Client: My target is a HicB-like antitoxin of toxin-antitoxin system domain-containing protein: MVSYTVIIETGKHNCSAYCPDLPGVIATGRTQEETFENMKSAITFHLEGLLEDNQEIPTPVSKAKTIRISRKHLCETVPA

The starting design is an antibody Fv: VH: QITLKESGPTLVKPTQTLTLTCTFSGFSLSTSFVILSWIRQPPGKALEWLASIWWRDGKFYNPSLKSRLTVTKDTSKNQVVLTMTNMDPVDTATYYCARITPRDSNYWGQGTLVTVSS VL: DIQMTQSPSSLSTSVGDRVTITCRASQDIRSLLAWYQQKPGKAPKLLIYDATFLDSGVASRFSGSGSGTDFTFTISSLQPEDVATYFCQQYASFLITFGQGTKLEIK

Predicted starting complex, target first:
């Protein structure tokens, strides 16, 4: 079992996804959920291709975290 | 507005190295899903992808041509440079740079015809 | 590599006719396919991206459908200005590939 971090970006007409640890692997979809499922398929296909070419699969090294910053706090700390 | 323009020599002798520059404006190579690609089209034939630089600095090359190709970028000049070694008459083509993305429209330069002959 | 097989290679038909062009991918590319129009001496012009979405400013007579391996491009009513070569492009892999093109003419 190997786990890769996926980033999904919402666009004007569709969603797009990429994987920081797997350059060149992308997917799209009409929703975030569809995009995630398509990204699962894209990653699986990519890894199978690497194995067919006798290459090692990359070790996942990326993690994503969400940091919340108060907009009110930013306004209070800005100097004149 | 997004623009791309190819520049470089239009006539090259066999065995010489071709250097083409793509000068672009209206976008950043750092923007997610932006892929700057070099693509060629021999007269009357299909388009052939050569190389790409991806927004996370990934470089990818057409496997059949990989030993002859190098793509580099100069962010300060908004330029991407293609170098192709050991040119042959079969490499005569119009060379394009293009901004390709799955998220919105794609943009192509006007192309530059490169003729390889003695 | 993902091979794109496009058909027909050429097509001659009348103004007002429905035009259908197909692309078949050698493996599942989901929806990551674009359709282009190219007129002689000009760079390709994007018509459709992500298999089905019209690019901004593209006439509504153009449409795309399909997913997986089989994709269709349609002109609902051919106009004189649509004389061009049309081709597909996949971007499901970093190894971008193109169909060989369909030359569309008016008889």
């Amino acid at each position: 079992m190997v786990s890769y971090t996926v980033i999904i970006e919402t666009g004007k007409h569709n969603c797009s996804a990429y994987c920081p640890d797997l350059p060149g692997v992308i997917a799209t979809g009409r929703t975030q959920e569809e995009t995630f499922e398509n990204m699962k398929s894209a990653i699986t296909f990519h890894l199978e291709g690497l194995l067919e070419d006798n290459q090692e699969i990359p070790t996942p090294v990326s993690k994503a975290k969400t940091i919340r910053i108060s907009r009110k706090h930013l306004c209070e700390t800005v100097p004149a | 507005q997004i623009t791309l323009k190819e520049s470089g020599p239009t006539l090259v002798k066999p065995t010489q190295t071709l250097t083409l520059t793509c000068t672009f404006s209206g976008f950043s190579l750092s923007t997610s899903f932006v892929i700057l690609s070099w693509i060629r089209q021999p007269p009357g034939k299909a388009l052939e992808w050569l190389a790409s630089i991806w927004w996370r600095d990934g470089k990818f090359y057409n496997p059949s041509l990989k030993s002859r190709l190098t793509v580099t970028k100069d962010t300060s000049k908004n330029q991407v440079v293609l170098t192709m070694t050991n040119m042959d008459p079969v490499d005569t083509a119009t060379y394009y740079c293009a901004r390709i993305t799955p998220r919105d429209s794609n943009y192509w330069g006007q192309g530059t015809l490169v003729t390889v002959s003695s | 590599d993902i091979q794109m097989t496009q058909s027909p290679s050429s097509l001659s038909t009348s103004v007002g006719d429905r035009v259908t062009i197909t692309c078949r991918a050698s493996q599942d590319i989901r929806s990551l396919l674009a359709w282009y129009q190219q007129k002689p001496g000009k760079a390709p012009k994007l018509l459709i991206y992500d298999a089905t979405f019209l690019d901004s400013g593209v006439a509504s007579r153009f449409s795309g459908s399909g997913s997986g391996t089989d994709f269709t491009f349609t002109i609902s009513s051919l106009q004189p200005e649509d004389v061009a070569t049309y081709f597909c492009q996949q971007y499901a892999s970093f190894l971008i590939t193109f169909g060989q093109g369909t030359k569309l003419e008016i008889k």

How does it sit?

Consultant: All structures and outcomes here are computed predictions, not assay results. Numbering runs sequentially along each chain, and binder residues are always marked heavy or light.

The heavy chain covers target strand residues Glu9, Ser16 to Tyr18, Ile26 and Thr28, plus the loop holding Pro20, Pro23 and Gly24. The light chain shares target Thr28 and reaches loop residues His13 and Asn14 and a helix bearing Asn38, Ala42 and Phe45. This design is the current lead.

Client: What does heavy Phe33His do?

Consultant: This CDR-H1 phenylalanine lies against target Glu9, Ser16, Ala17, Tyr18 and Ile26. The edit ranks far worse, and no reliable pose emerges. Histidine keeps a ring, but a smaller, more polar one, which probably covers these strands less well.

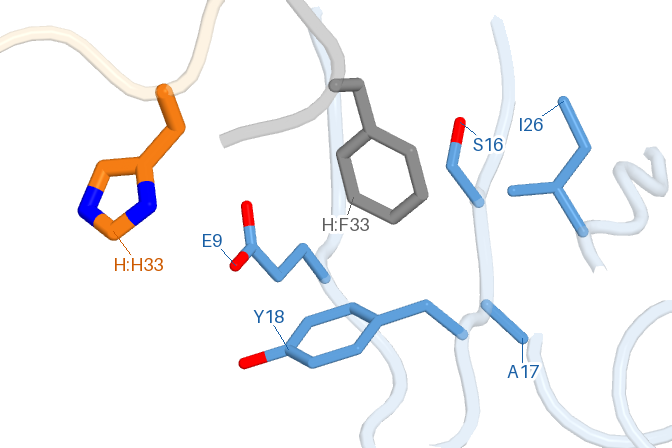
Heavy Phe33His is overlaid on the earlier pose, with the old side chain gray, the new one orange, and target Glu9, Ser16, Ala17, Tyr18 and Ile26 blue. In every panel, a dashed line is a polar contact in that particular model; the text counts only contacts that most of the models share.

Client: And light Asp50His?

Consultant: The aspartate, in CDR-L2, hydrogen-bonds to target Asn14 and Thr28 and rests against the latter. Histidine is strongly disfavored by the calculation, leaving the binder's placement uncertain. A bulkier ring presumably cannot reproduce the bonds that a compact carboxylate accepts.

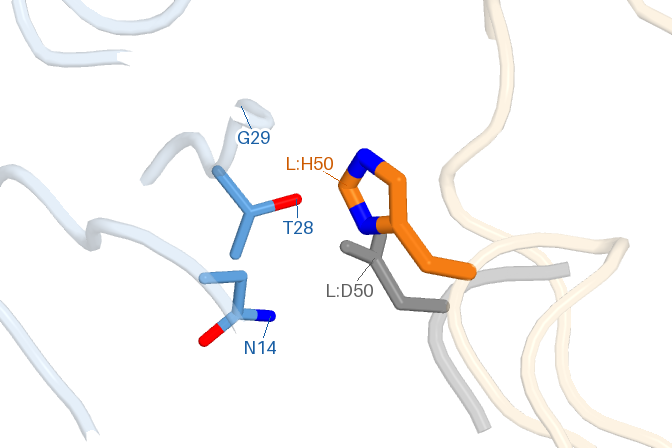
Light Asp50His is laid onto the earlier pose beside target Asn14, Thr28 and Gly29.

Client: What about heavy Phe33Gly + heavy Arg56Asn?

Consultant: The phenylalanine spans the strands, while the CDR-H2 arginine leans on target Tyr18 and Pro20. This pair is expected to hurt badly, and there is no dependable structure to inspect. Both edits remove packing surface, a plausible cause, but their shares cannot be separated.

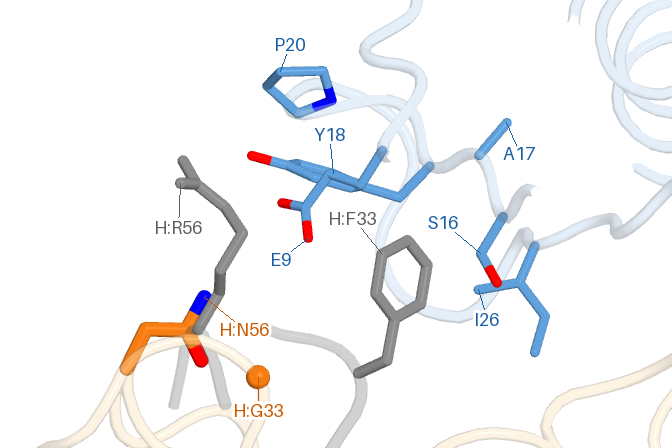
Heavy Phe33Gly + heavy Arg56Asn is superposed on the earlier pose near target Glu9, Ser16, Tyr18, Pro20 and Ile26.

Client: How does light Leu32Thr fare?

Consultant: This CDR-L1 leucine contacts target Thr28. The variant ranks about the same, so the current lead stays. Threonine only grazes that residue, and light Arg30 loses target Ala42. Meanwhile target Arg30 gains a hydrogen bond from light Thr52 and packing from light Phe53, so gains and losses may cancel.

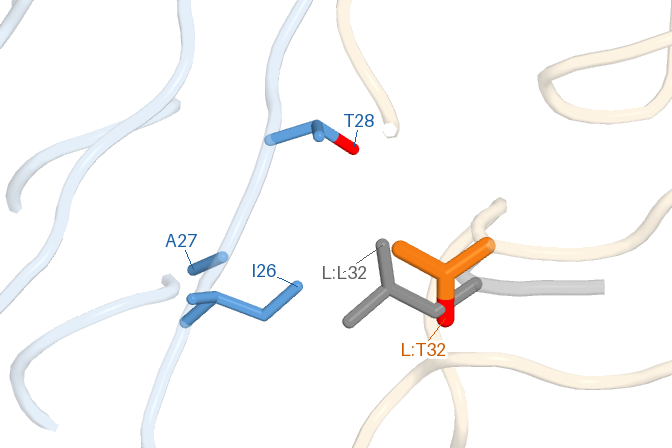
Light Leu32Thr appears with target Ile26, Ala27 and Thr28.

Client: What comes of heavy Gly58Trp + light Tyr49Phe?

Consultant: The CDR-H2 glycine has no lasting target contact, and the framework tyrosine just brushes target His13 and Asn14. This step is predicted to improve binding, and both edits enter the current lead. The tryptophan lies against target Pro20 and Pro23, and the phenylalanine against target His13. Aromatic faces suit proline rings, and dropping a hydroxyl may let the phenylalanine settle closer. Either edit, or both, could be responsible.

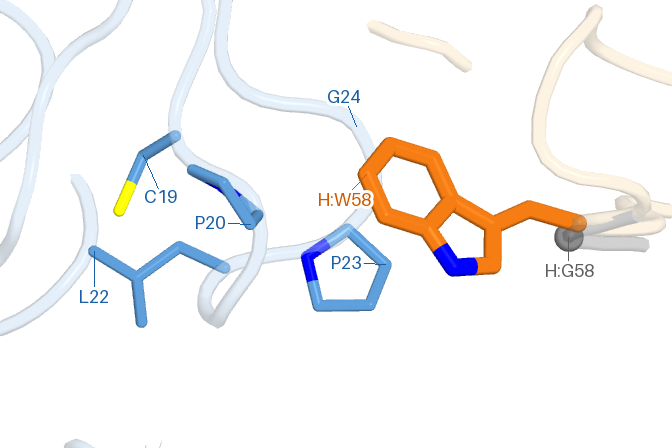
Heavy Gly58Trp is shown with target Cys19, Pro20, Leu22, Pro23 and Gly24.

Client: And heavy Trp58Thr + light Ser31Asp?

Consultant: The tryptophan covers those two prolines, and the CDR-L1 serine hydrogen-bonds to target Thr28. The predicted effect is strongly negative, with no settled pose. Threonine may be too small to bridge the prolines, or aspartate may bring unwelcome charge near light Asp50.

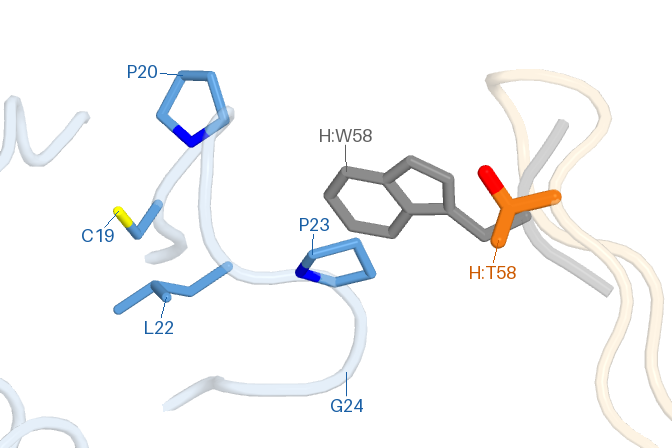
Heavy Trp58Thr is overlaid on the earlier pose by target Pro20, Pro23 and Gly24.

Client: What about heavy Trp58Tyr + light Phe49Val?

Consultant: The existing rings meet the target prolines and target His13, respectively. The combination ranks far worse and cannot be placed with confidence. Both side chains shrink, so lost packing is a reasonable guess, though tyrosine's effect alone remains unknown.

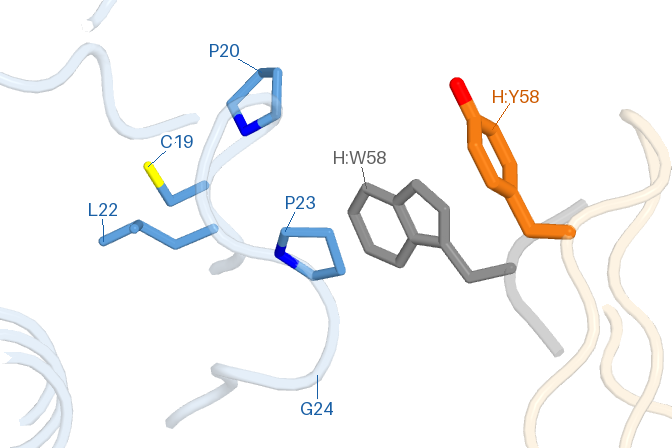
Heavy Trp58Tyr is laid onto the earlier pose near target Pro20, Pro23 and Gly24.

Client: How about heavy Phe60Trp?

Consultant: This CDR-H2 phenylalanine rests on target Pro23 and Gly24. Tryptophan is predicted to impair binding severely. No trustworthy pose shows why, but the larger ring may not fit beside heavy Trp58, which also touches target Pro23.

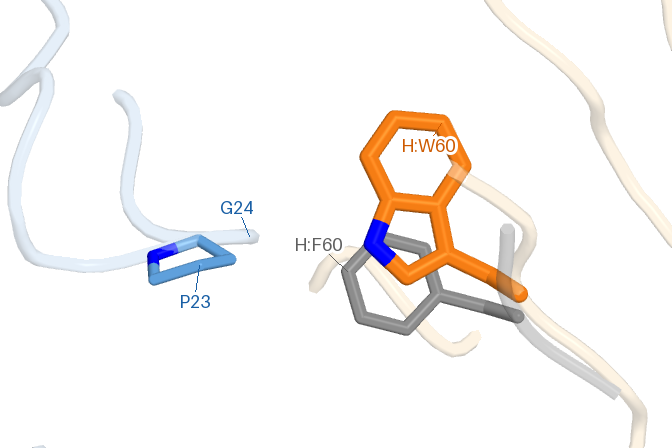
Heavy Phe60Trp is superposed on the earlier pose with target Pro23 and Gly24.

Client: What happens with heavy Phe33Gln?

Consultant: The ring still touches target Glu9, Ser16, Ala17, Tyr18 and Ile26. Glutamine is disfavored by the calculation. It hydrogen-bonds to target Glu9 and Ser16 and keeps Tyr18, but gives up Ala17 and Ile26. Heavy Arg103 gains a bond to target Ser16, while heavy Arg56, heavy Pro102 and light Phe53 each lose some packing. The added hydrogen bonds apparently do not repay the lost nonpolar coverage.

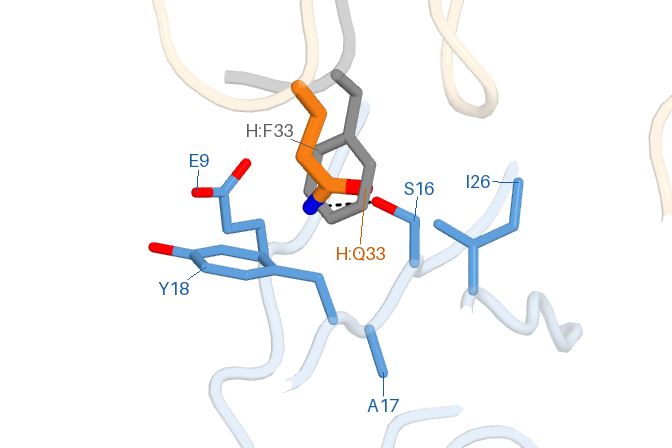
Heavy Phe33Gln appears among target Glu9, Ser16, Ala17, Tyr18 and Ile26.

Client: And its neighbor, heavy Ser32Ile?

Consultant: The serine hydrogen-bonds to target Glu9. This edit is expected to hurt. Isoleucine and heavy Trp58 both pick up target Tyr18, but the serine's bond disappears, heavy Phe33 leaves target Ile26, and heavy Pro102 loses target Asn14 and Thr28. The branched side chain may nudge the heavy loops out of position.

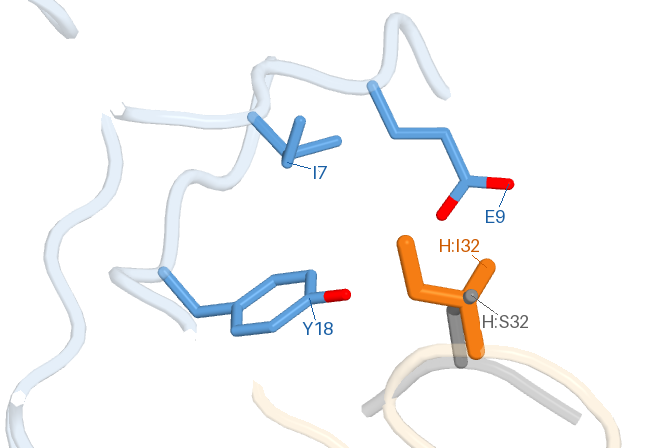
Heavy Ser32Ile is shown beside target Ile7, Glu9 and Tyr18.

Client: What does light Arg30Gln do?

Consultant: In the current lead, this CDR-L1 arginine hydrogen-bonds to the backbone of target Ile26 and lies against target Asn38. Glutamine ranks better and is carried forward. It keeps the contact with target Asn38 and bonds to that residue's backbone instead. A shorter, neutral, polar side chain seems to suit this helix.

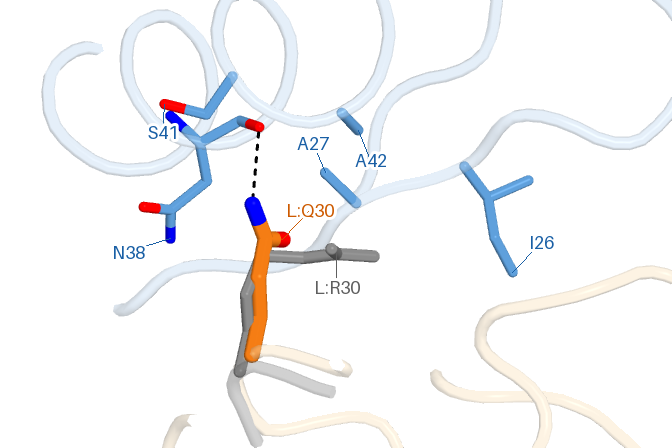
Light Arg30Gln is drawn with target Ile26, Ala27, Asn38, Ser41 and Ala42.

Client: How does heavy Phe33Asp + light Phe53Glu compare?

Consultant: The heavy ring covers the strands, and the light one, in CDR-L2, meets target His13 and Asn14. The calculation strongly disfavors the pair and yields no convincing pose. Burying carboxylates where rings sat is probably costly, especially near target Glu9, although neither edit is isolated.

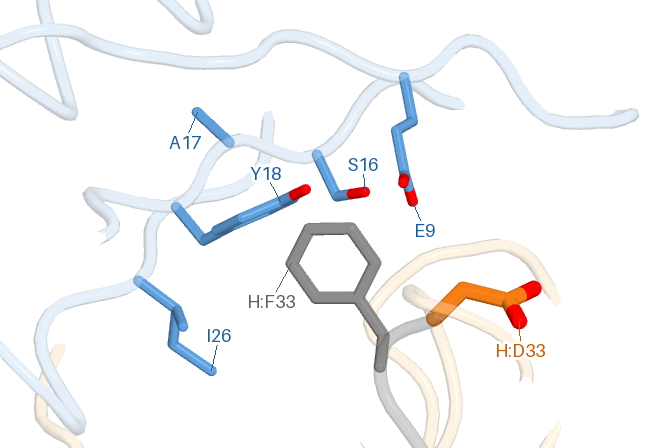
Heavy Phe33Asp is pictured with target Glu9, Ser16, Ala17, Tyr18 and Ile26.

Client: And light Gln30Trp?

Consultant: The glutamine touches target Asn38 and bonds to its backbone. Here the predicted effect is negative. Tryptophan reaches target Ala27, Asn38 and Ala42, yet light Ser31 and light Asp50 lose their hydrogen bonds to target Thr28, and light Leu32 loses target Ile26. Its bulk likely gains contact at its neighbors' expense.

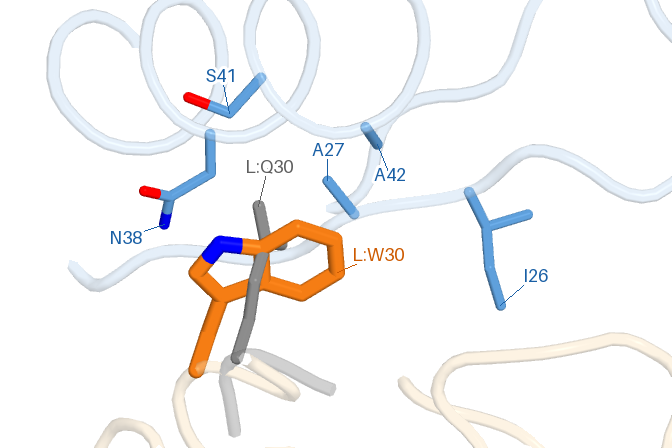
Light Gln30Trp appears alongside target Ile26, Ala27, Asn38, Ser41 and Ala42.

Client: What about heavy Phe60Gln + light Thr52Tyr?

Consultant: The phenylalanine sits on target Pro23 and Gly24, while the CDR-L2 threonine skims target Arg30. This step ranks worse. Glutamine finds no stable contact and tyrosine remains peripheral, though light Phe94 gains target Pro23. Losing the phenylalanine's packing is a plausible cause, but the tyrosine could contribute.

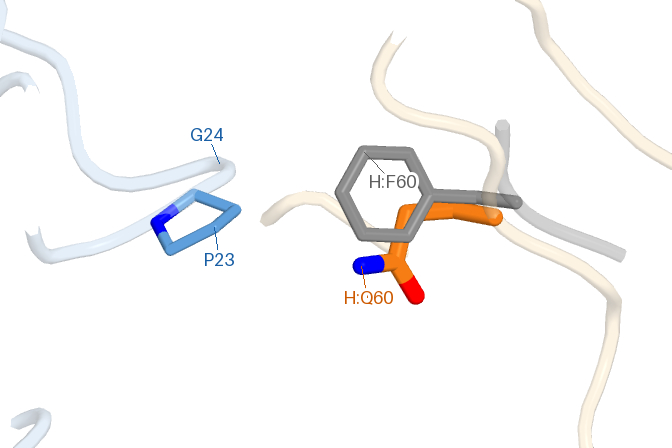
Heavy Phe60Gln is shown next to target Pro23 and Gly24.

Client: And light Thr52Val?

Consultant: The threonine hardly reaches target Arg30. The predicted effect is neutral, and the current lead is unchanged. Valine makes equally faint contact, suggesting that the hydroxyl matters little here.

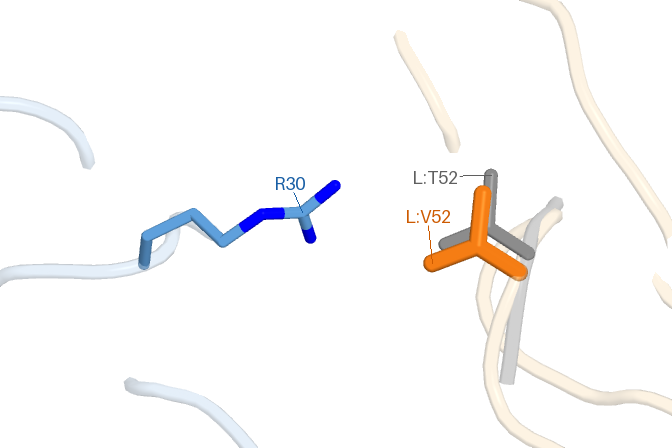
Light Thr52Val is drawn beside target Arg30.

Client: What does light Tyr91Ile do?

Consultant: This CDR-L3 tyrosine only brushes target Ile26. Isoleucine is favored by the calculation and joins the current lead. It packs against target Ile26, probably because a compact, branched hydrocarbon fits that nonpolar side chain better than a long phenol does.

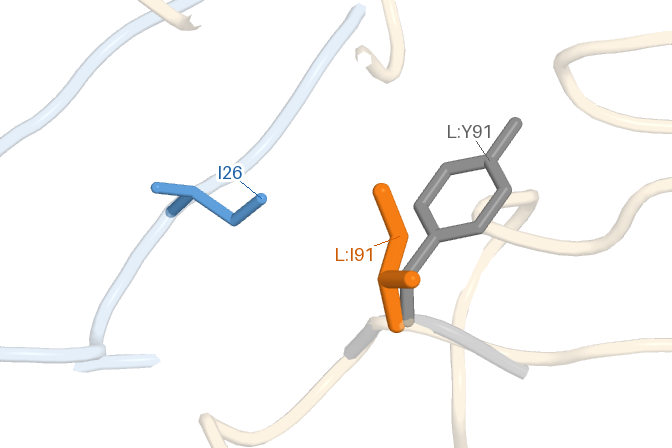
Light Tyr91Ile is pictured with target Ile26.

Client: Which design ranks best overall?

Consultant: The one carrying heavy Gly58Trp + light Arg30Gln + light Tyr49Phe + light Tyr91Ile: VH: QITLKESGPTLVKPTQTLTLTCTFSGFSLSTSFVILSWIRQPPGKALEWLASIWWRDWKFYNPSLKSRLTVTKDTSKNQVVLTMTNMDPVDTATYYCARITPRDSNYWGQGTLVTVSS VL: DIQMTQSPSSLSTSVGDRVTITCRASQDIQSLLAWYQQKPGKAPKLLIFDATFLDSGVASRFSGSGSGTDFTFTISSLQPEDVATYFCQQIASFLITFGQGTKLEIK

It ranks far better than the start. Its modelled interface is moderately confident, and whether it really binds is unknown.

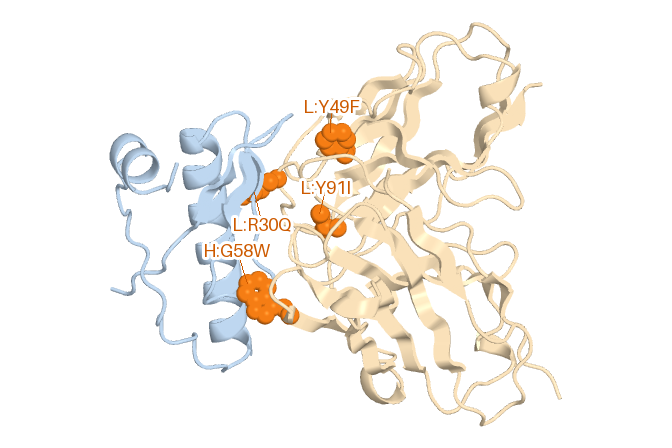
The whole final complex shows the target in pale blue and the binder in pale orange, with side chains that differ from the start as orange spheres.

Client: So what does this target want from a binder?

Consultant: The predictions favor well-fitted nonpolar packing flanked by hydrogen bonds. Heavy Phe33 covers the target strands, heavy Trp58 and heavy Phe60 cover the proline loop, light Phe49 meets target His13, and light Ile91 meets target Ile26. The gain from heavy Trp58 and light Phe49 is supported only as a pair.

For polar contacts, they favor small heavy Ser32 at target Glu9, the carboxylate of light Asp50 at target Asn14 and Thr28, and neutral light Gln30 at target Asn38. Light positions 32 and 52 tolerate the modest swaps considered.

They disfavor polar replacements at heavy position 33, and bulkier residues at heavy positions 32 and 60 or light positions 30 and 50. A new contact seems worthwhile only when the surrounding packing and hydrogen bonds survive.